A tyrosine sits in the middle of this binding site, on a helix of a PadR family transcriptional regulator from Halobacteriales. Two prolines and a glycine share its helix, and nearby strands and a loop offer charged and polar side chains. The binder facing them was a 92-residue miniprotein. All structures here were computed rather than measured, so every effect on binding is a prediction.

Target sequence: MLEFTSFQRDLLFVIAGSERASGQEVKAELEDSTGESILPGQLYPNLDELHEAGLLRKSNRDGRTNDYALTECGREVLAELCRWQCAHAQTEEFSDVQVPEY

Starting binder: QFPISAEEFREINFGKNADEDLIAEILSGMSLEEIASITAVADYESGSPDIDRALDYLEYNLNLLNKKGILKVSDEDKEKYRKVVEDFYDQQ

Predicted complex (target, then binder):
Amino acid sequence: MLEFTSFQRDLLFVIAGSERASGQEVKAELEDSTGESILPGQLYPNLDELHEAGLLRKSNRDGRTNDYALTECGREVLAELCRWQCAHAQTEEFSDVQVPEY
Amino acid sequence: QFPISAEEFREINFGKNADEDLIAEILSGMSLEEIASITAVADYESGSPDIDRALDYLEYNLNLLNKKGILKVSDEDKEKYRKVVEDFYDQQ
């Protein structure tokens, strides 16, 4: 099912949250979410690997900048991951922990 | 022997799990202008040019020179050599 690193899965989720994302937009969102700096050797080769795997399409915005978006296959992979996580995480237990009024 | 081709530079510098010691050794044999130029050429010849990627790698390379104590690269130098990359793309 899933052969990708946790970082690659994070990339897929960030890109799924937008129609199109440049590498800089993906980097900014991840850095905001994690509070950690992301190096280009971490970011760009992993984006290319996901593209080569058929999970991302890569297009050139204006001859100068690449944009990334999920392919249909990429969306299906994420949907399956979400179903798998929900099935194993017993969502109602974690939901109770996340509701502070209790 | 240095210098290396843009293709070799791309494979070493833009690759996953890049070896910082190897990159630093290669960079130490080049002028800052050469580093900016080869970074731009390596990105452009990749077949999917991305100026933001090239600029990110340039900043990484210049910061690595500082980190390894090979050369002190000022913020003024960084701005100067970002312009070299931008000018390259403007000419393409």
């Amino acid at each position: 099912m899933l052969e990708f690193t946790s970082f690659q899965r994070d990339l897929l989720f960030v890109i799924a949250g937008s129609e199109r994302a440049s590498g800089q937009e993906v980097k900014a969102e991840l850095e905001d979410s994690t509070g950690e700096s992301i190096l280009p050797g971490q970011l760009y080769p992993n984006l290319d690997e996901l593209h080569e795997a058929g999970l991302l399409r890569k297009s050139n915005r204006d001859g100068r900048t690449n944009d990334y978006a999920l392919t249909e296959c990429g969306r299906e992979v994420l949907a399956e991951l979400c179903r798998w996580q929900c099935a194993h995480a017993q969502t109602e237990e974690f939901s109770d922990v996340q509701v502070p009024e209790y | 022997q240095f210098p290396i081709s843009a293709e070799e530079f791309r494979e070493i510098n833009f690759g996953k799990n890049a070896d910082e010691d190897l990159i630093a050794e290669i960079l130490s044999g080049m002028s800052l202008e050469e580093i900016a130029s080869i970074t731009a050429v390596a990105d452009y010849e990749s077949g999917s040019p991305d100026i933001d990627r090239a600029l990110d790698y340039l900043e990484y390379n210049l910061n690595l020179l500082n980190k390894k104590g090979i050369l002190k690269v000022s913020d003024e130098d960084k701005e100067k050599y970002r312009k070299v990359v931008e000018d390259f793309y403007d000419q393409q």

In the starting model, the binder's fourth helix lay across that tyrosine, the target's Y44, while the loop leading into the helix met the target's N66. Each variant was compared with the parent sequence, meaning the best design up to that point.

The first variant was F14→Y/D56→K. The binder's F14 grazed target P45, while D56 hydrogen-bonded to target Q24 and Y44 and formed a salt bridge with K27. Introduced into the binder, the pair gave a predicted affinity that was severely compromised. Y14 still only grazed P45, but K56 rested against target Q24 and P40 without any of the aspartate's polar bonds. Putting a positive charge where a target lysine had found its partner was the likelier culprit.

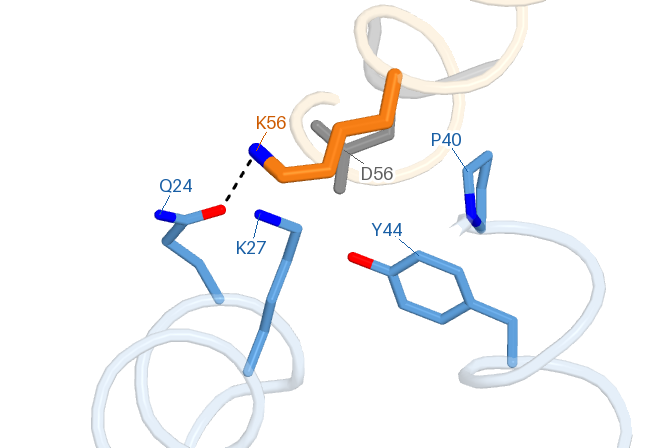
D56→K with target Q24, K27, P40 and Y44, showing the old side chain in gray, the new one in orange and target residues in blue. The close-ups each come from a single predicted structure, whose polar contacts are dashed; only those that persist from model to model count as bonds in the text.

D50→I changed a binder loop aspartate that lay against target N66. This variant was predicted to engage the target far less strongly than the parent sequence did. It could not be placed on the target with confidence, so any reason is tentative, but a branched hydrocarbon may suit these polar surroundings poorly.

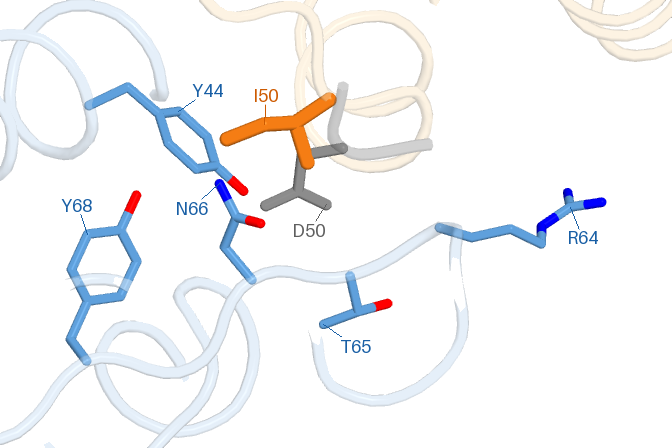
D50→I with target Y44, R64, T65 and N66.

D50→E revisited the same contact with target N66, keeping the charge and adding one methylene. Judged against the parent sequence, it conferred diminished binding in the model. The glutamate brushed several target residues, including Y44, K58 and N66, without settling against any. Length apparently mattered here even with the charge preserved.

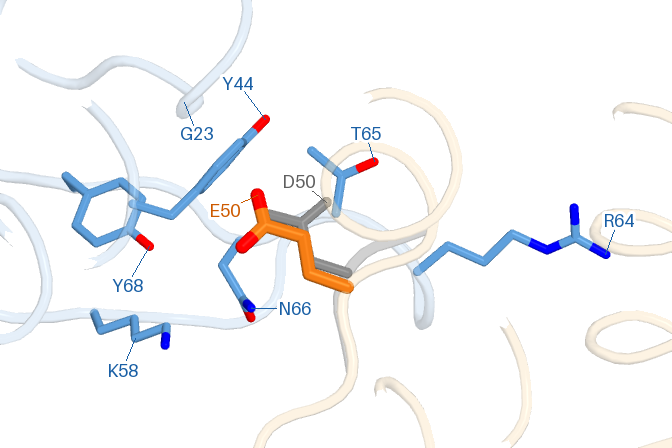
D50→E with target Y44, K58, R64 and N66.

T39→I replaced a threonine in the binder's third helix that had no lasting contact with the target. The short version: likely better binding, and I39 joined the parent sequence. The isoleucine also stayed off the interface, so contacts did not explain the gain. It may have improved the binder's own packing.

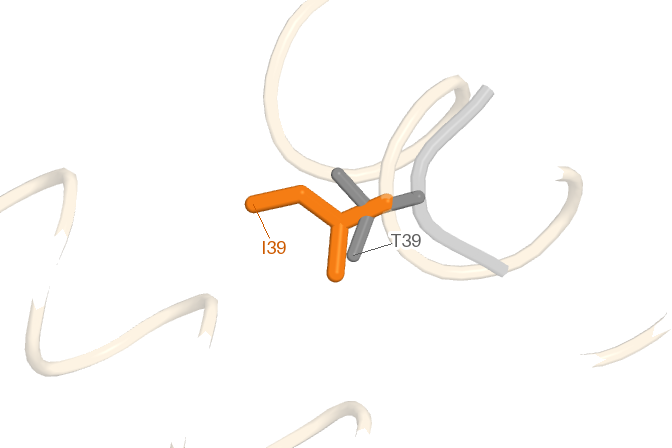
T39→I, with no target residue near enough to be drawn.

Next came E11→R/G15→E. The binder's E11, in its first helix, had no regular partner on the target, and loop residue G15 skimmed target G41 and P45. After these substitutions, the binder showed a predicted gain in affinity, and both were kept. Neither new side chain added a contact, although the binder's P49 picked up a backbone hydrogen bond to target N60. The benefit may have been indirect, and it could not be assigned to either substitution.

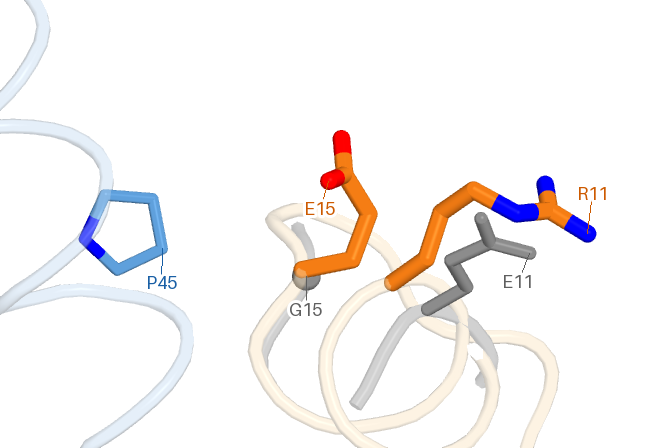
G15→E and E11→R with target P45.

K16→V/D56→Q altered two charged binder residues. K16 lay against target P45, hydrogen-bonded to N46 and paired with E49, while D56 paired with target K27 and touched P40 and Y44. Together the substitutions gave a computed affinity that was compromised. V16 retained only the P45 contact, and Q56 hydrogen-bonded to target Q24 and Y44 but had no charge to offer K27. Losing the salt bridges was a plausible cause.

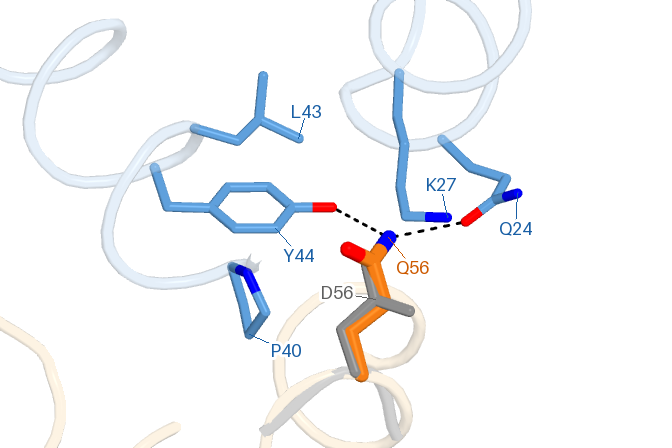
D56→Q with target Q24, K27, P40 and Y44.

F14→W/P49→L/Y57→S reached across the interface. The binder's F14 grazed target P45, the P49 backbone bonded to target N60, and Y57 covered target P40 and G41 while hydrogen-bonding to the P40 backbone. The variant was expected to engage the target far less strongly than the parent sequence did. No reliable arrangement of the complex emerged. Removing an aromatic contact and loosening a loop could both have contributed.

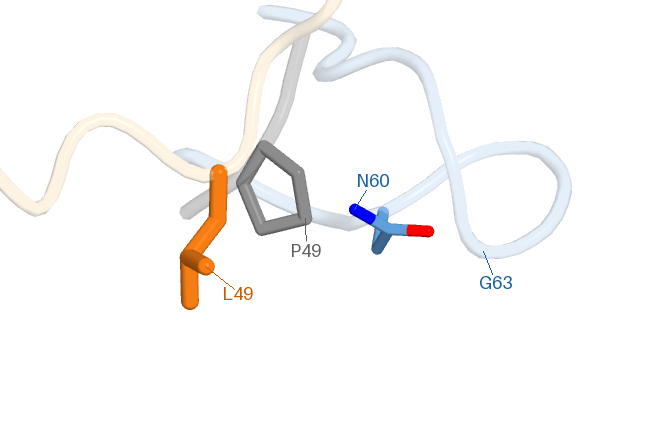
P49→L with target N60 and G63.

Y57→V changed only the binder tyrosine lying over target P40 and G41. Judged against the parent sequence, it conferred greatly diminished predicted binding. Valine still touched P40 but lost G41 and the hydrogen bond, and the binder's S48 lost its backbone bond to target N66. Proline and glycine leave a shallow surface that a flat ring can cover, and valine was probably too small to span it.

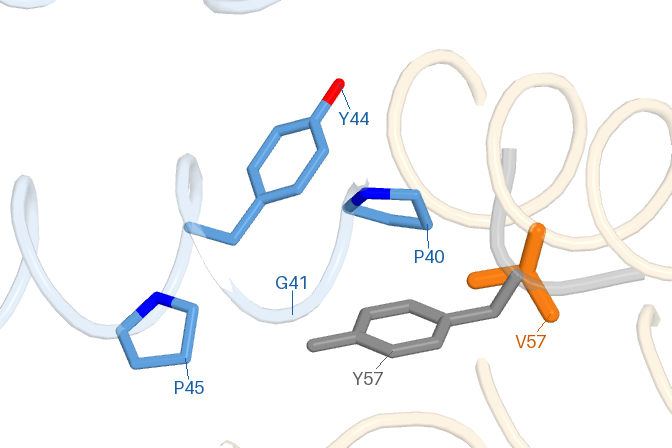
Y57→V with target P40, G41, Y44 and P45.

In K16→A/N61→D, the binder's lysine had contacted target P45, N46 and E49, while its fourth-helix N61 had no steady partner. The short version for this pair: likely much worse binding. A16 kept P45 but gave up the hydrogen bond and salt bridge, and D61 stayed clear of the target. That pointed toward the missing lysine, though an effect of the added negative charge could not be excluded.

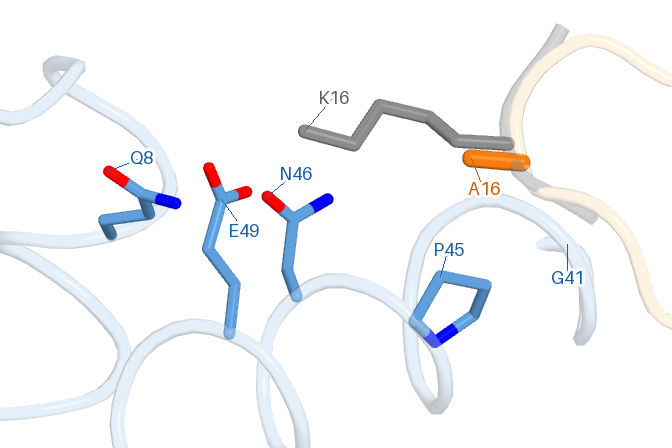
K16→A with target P45, N46 and E49.

D50→Q/R53→Y replaced the binder aspartate beside target N66 and an arginine that leaned on target Y44, close to the like charge of target K58. After this pair, the binder showed a large loss in predicted affinity. The complex was too uncertain for its contacts to be read. The result fitted the earlier losses at position 50, although the new tyrosine may have shared the blame.

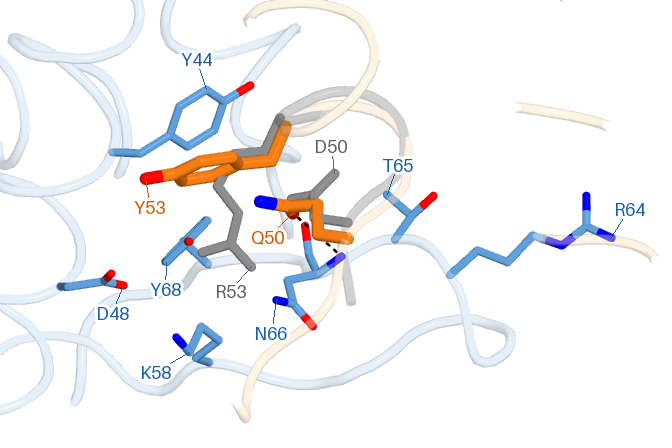
D50→Q and R53→Y with target Y44, K58, R64 and N66.

P49→L then appeared alone, at the binder loop position whose backbone bonded to target N60. Introduced into the binder, it gave a modeled affinity that was badly compromised. The N60 bond survived, and the binder even gained contacts with target T65 and Q24, but its S48 lost the backbone bond to target N66. Proline restricts backbone motion, so it may have been holding this loop in a useful shape.

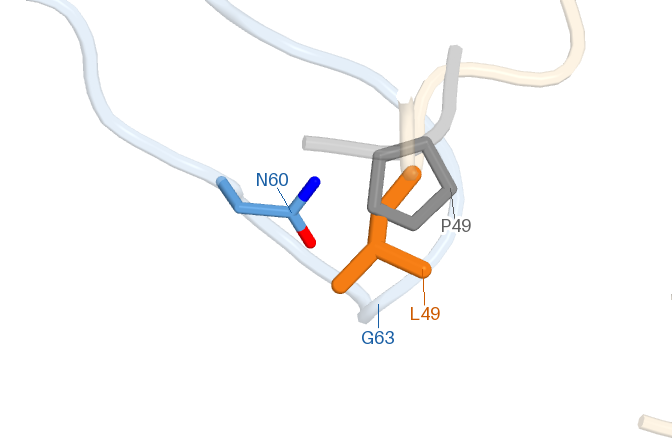
P49→L beside target N60 and G63.

E15→R/D52→W/R53→E changed the charge at three binder positions. E15 skimmed target G41 and P45, D52 touched target Q24, and R53 lay on target Y44 near K58. This variant was predicted to engage the target more strongly than the parent sequence did, and all three substitutions were carried forward.

W52 kept the Q24 contact and both pressed against and hydrogen-bonded to target T65, which the binder's D50 now touched as well. E53 stayed on Y44 without the like-charge pairing, and R15 remained peripheral. Tryptophan's broad ring and hydrogen-bond donor offered an attractive explanation, but no variant isolated its contribution.

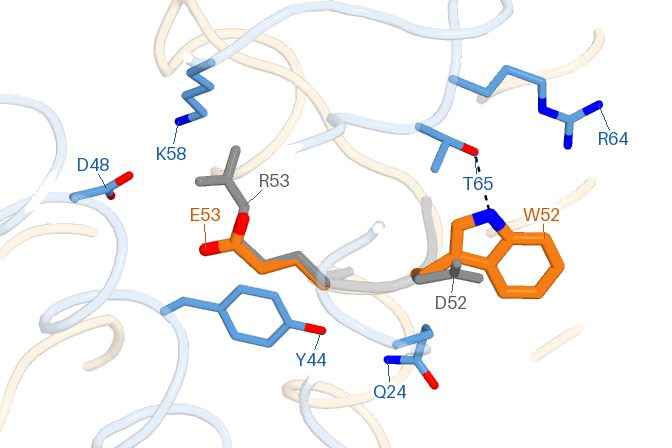
D52→W and R53→E with target Q24, Y44, K58 and T65.

Y57→W put a larger ring where the binder's tyrosine covered target P40 and G41. Judged against the parent sequence, it conferred essentially no change in predicted binding and was not adopted. Tryptophan covered both residues and reached target Y44, but the P40 hydrogen bond disappeared, as did bonds from binder S48 to target K58 and N66 and the contact of binder Y60 with target L39. Extra aromatic surface may have offset those losses.

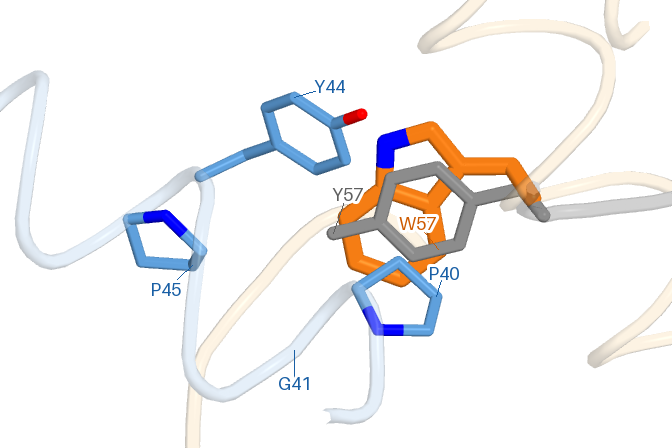
Y57→W with target P40, G41, Y44 and P45.

R15→I exchanged a charged binder residue at the fringe of target G41 and P45 for a hydrophobic one. The short version: likely no change, and R15 stayed. Isoleucine made the same glancing contacts, suggesting that this side chain contributed little directly.

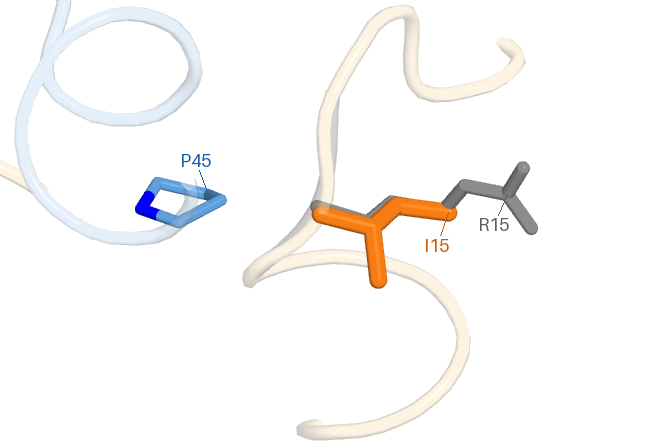
R15→I with target P45.

I51→L/E53→K/E86→R followed. The binder's I51 lay against target R64 and shared a backbone hydrogen bond with it, E53 rested on target Y44, and fifth-helix E86 had no consistent contact. After these substitutions, the binder showed approximate parity in computed affinity, leaving the parent sequence unchanged.

L51 and K53 preserved their predecessors' contacts, although binder D50 lost its packing against target N66 and binder D56 let go of Y44. Unless the substitutions compensated for one another, the charge at position 53 mattered less than its proximity to target K58 might suggest.

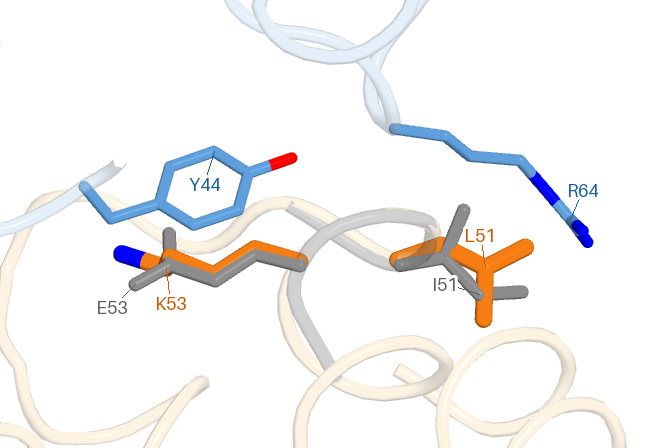
I51→L and E53→K with target Y44 and R64.

I51→V/E53→A/D56→K altered the same binder contacts with target R64 and Y44, plus the aspartate bonded to target Q24, K27 and Y44. Introduced together, they gave a predicted affinity that was compromised. V51 and A53 held their contacts, but K56 lost the polar bonds and placed its positive charge beside K27. That repulsion and the missing salt bridge seemed the likeliest cause, though binder D50 also stopped packing against target N66.

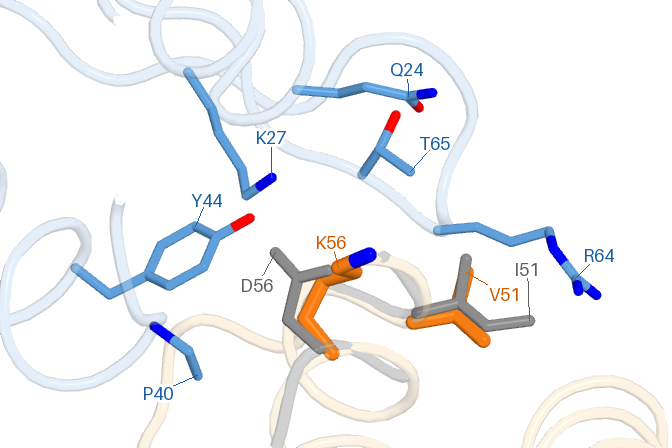
D56→K and I51→V with target Q24, K27, Y44 and R64.

D50→E/E53→Q/Y57→K involved the binder aspartate that now touched target T65 and bonded to the N66 backbone, the glutamate on target Y44, and the tyrosine over target P40 and G41. In the model, this variant engaged the target far less strongly than the parent sequence did. Its position on the target was unresolved, but lengthening residue 50 and removing the ring at 57 had each been costly before.

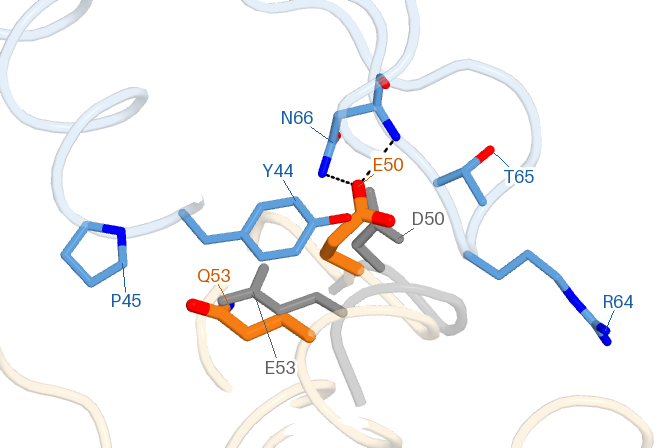
D50→E and E53→Q with target Y44, R64, T65 and N66.

Y57→I placed a branched aliphatic side chain where the binder's tyrosine met target P40 and G41. Judged against the parent sequence, it conferred diminished predicted binding. Like valine, isoleucine touched only P40. Since tryptophan had been tolerated without the hydrogen bond, ring coverage appeared to be what was missing.

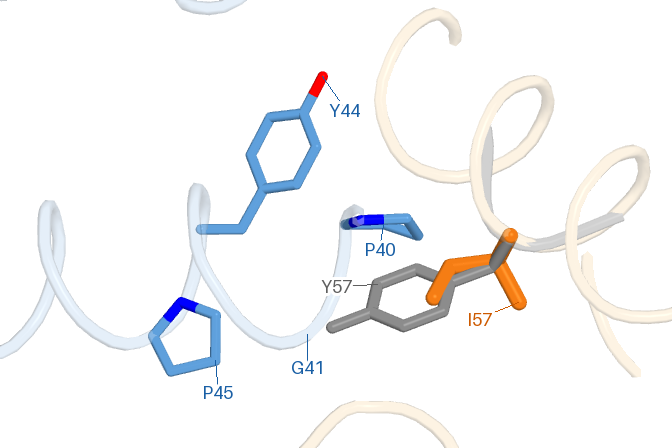
Y57→I with target P40, G41, Y44 and P45.

The best design overall was therefore E11→R/G15→R/T39→I/D52→W/R53→E, written relative to the start. It was predicted to bind far better than the starting binder, with a confidently modeled interface.

Final binder: QFPISAEEFRRINFRKNADEDLIAEILSGMSLEEIASIIAVADYESGSPDIWEALDYLEYNLNLLNKKGILKVSDEDKEKYRKVVEDFYDQQ

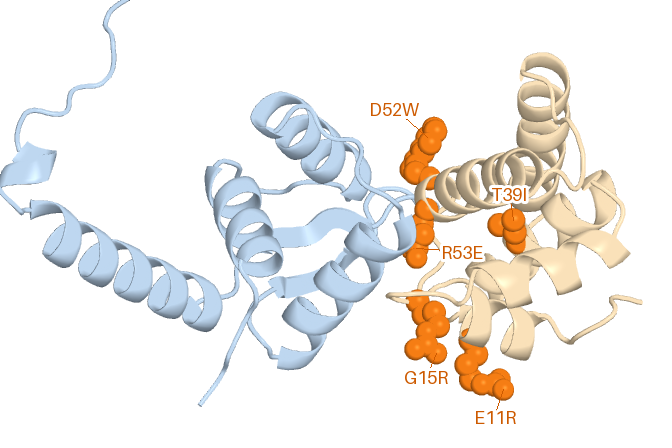
The final complex, with the target in pale blue, the binder in pale orange and side chains that differ from the start as orange spheres.

The predictions favored an interface built on the binder's fourth helix. They preferred an aspartate at 56 to link target Q24, K27 and Y44, and an aromatic ring at 57 over target P40 and G41. Tryptophan at 52, reaching target Q24 and T65, belonged to the best combination. In the binder's loops, they favored proline at 49, a short aspartate at 50 beside target N66, and lysine at 16 facing target N46 and E49, although the evidence for 16 and 56 came only from combined substitutions. The binder's S48, Y60, Y89 and D90 also made contacts but were never varied.

Binder positions 15, 51 and 53 looked more accommodating, and some predicted gains came from residues with little or no target contact. The changes to avoid, by these models, were a positive charge facing target K27, a small nonpolar residue at 16, a nonaromatic residue at 57, and replacement of the proline or aspartate leading into the fourth helix.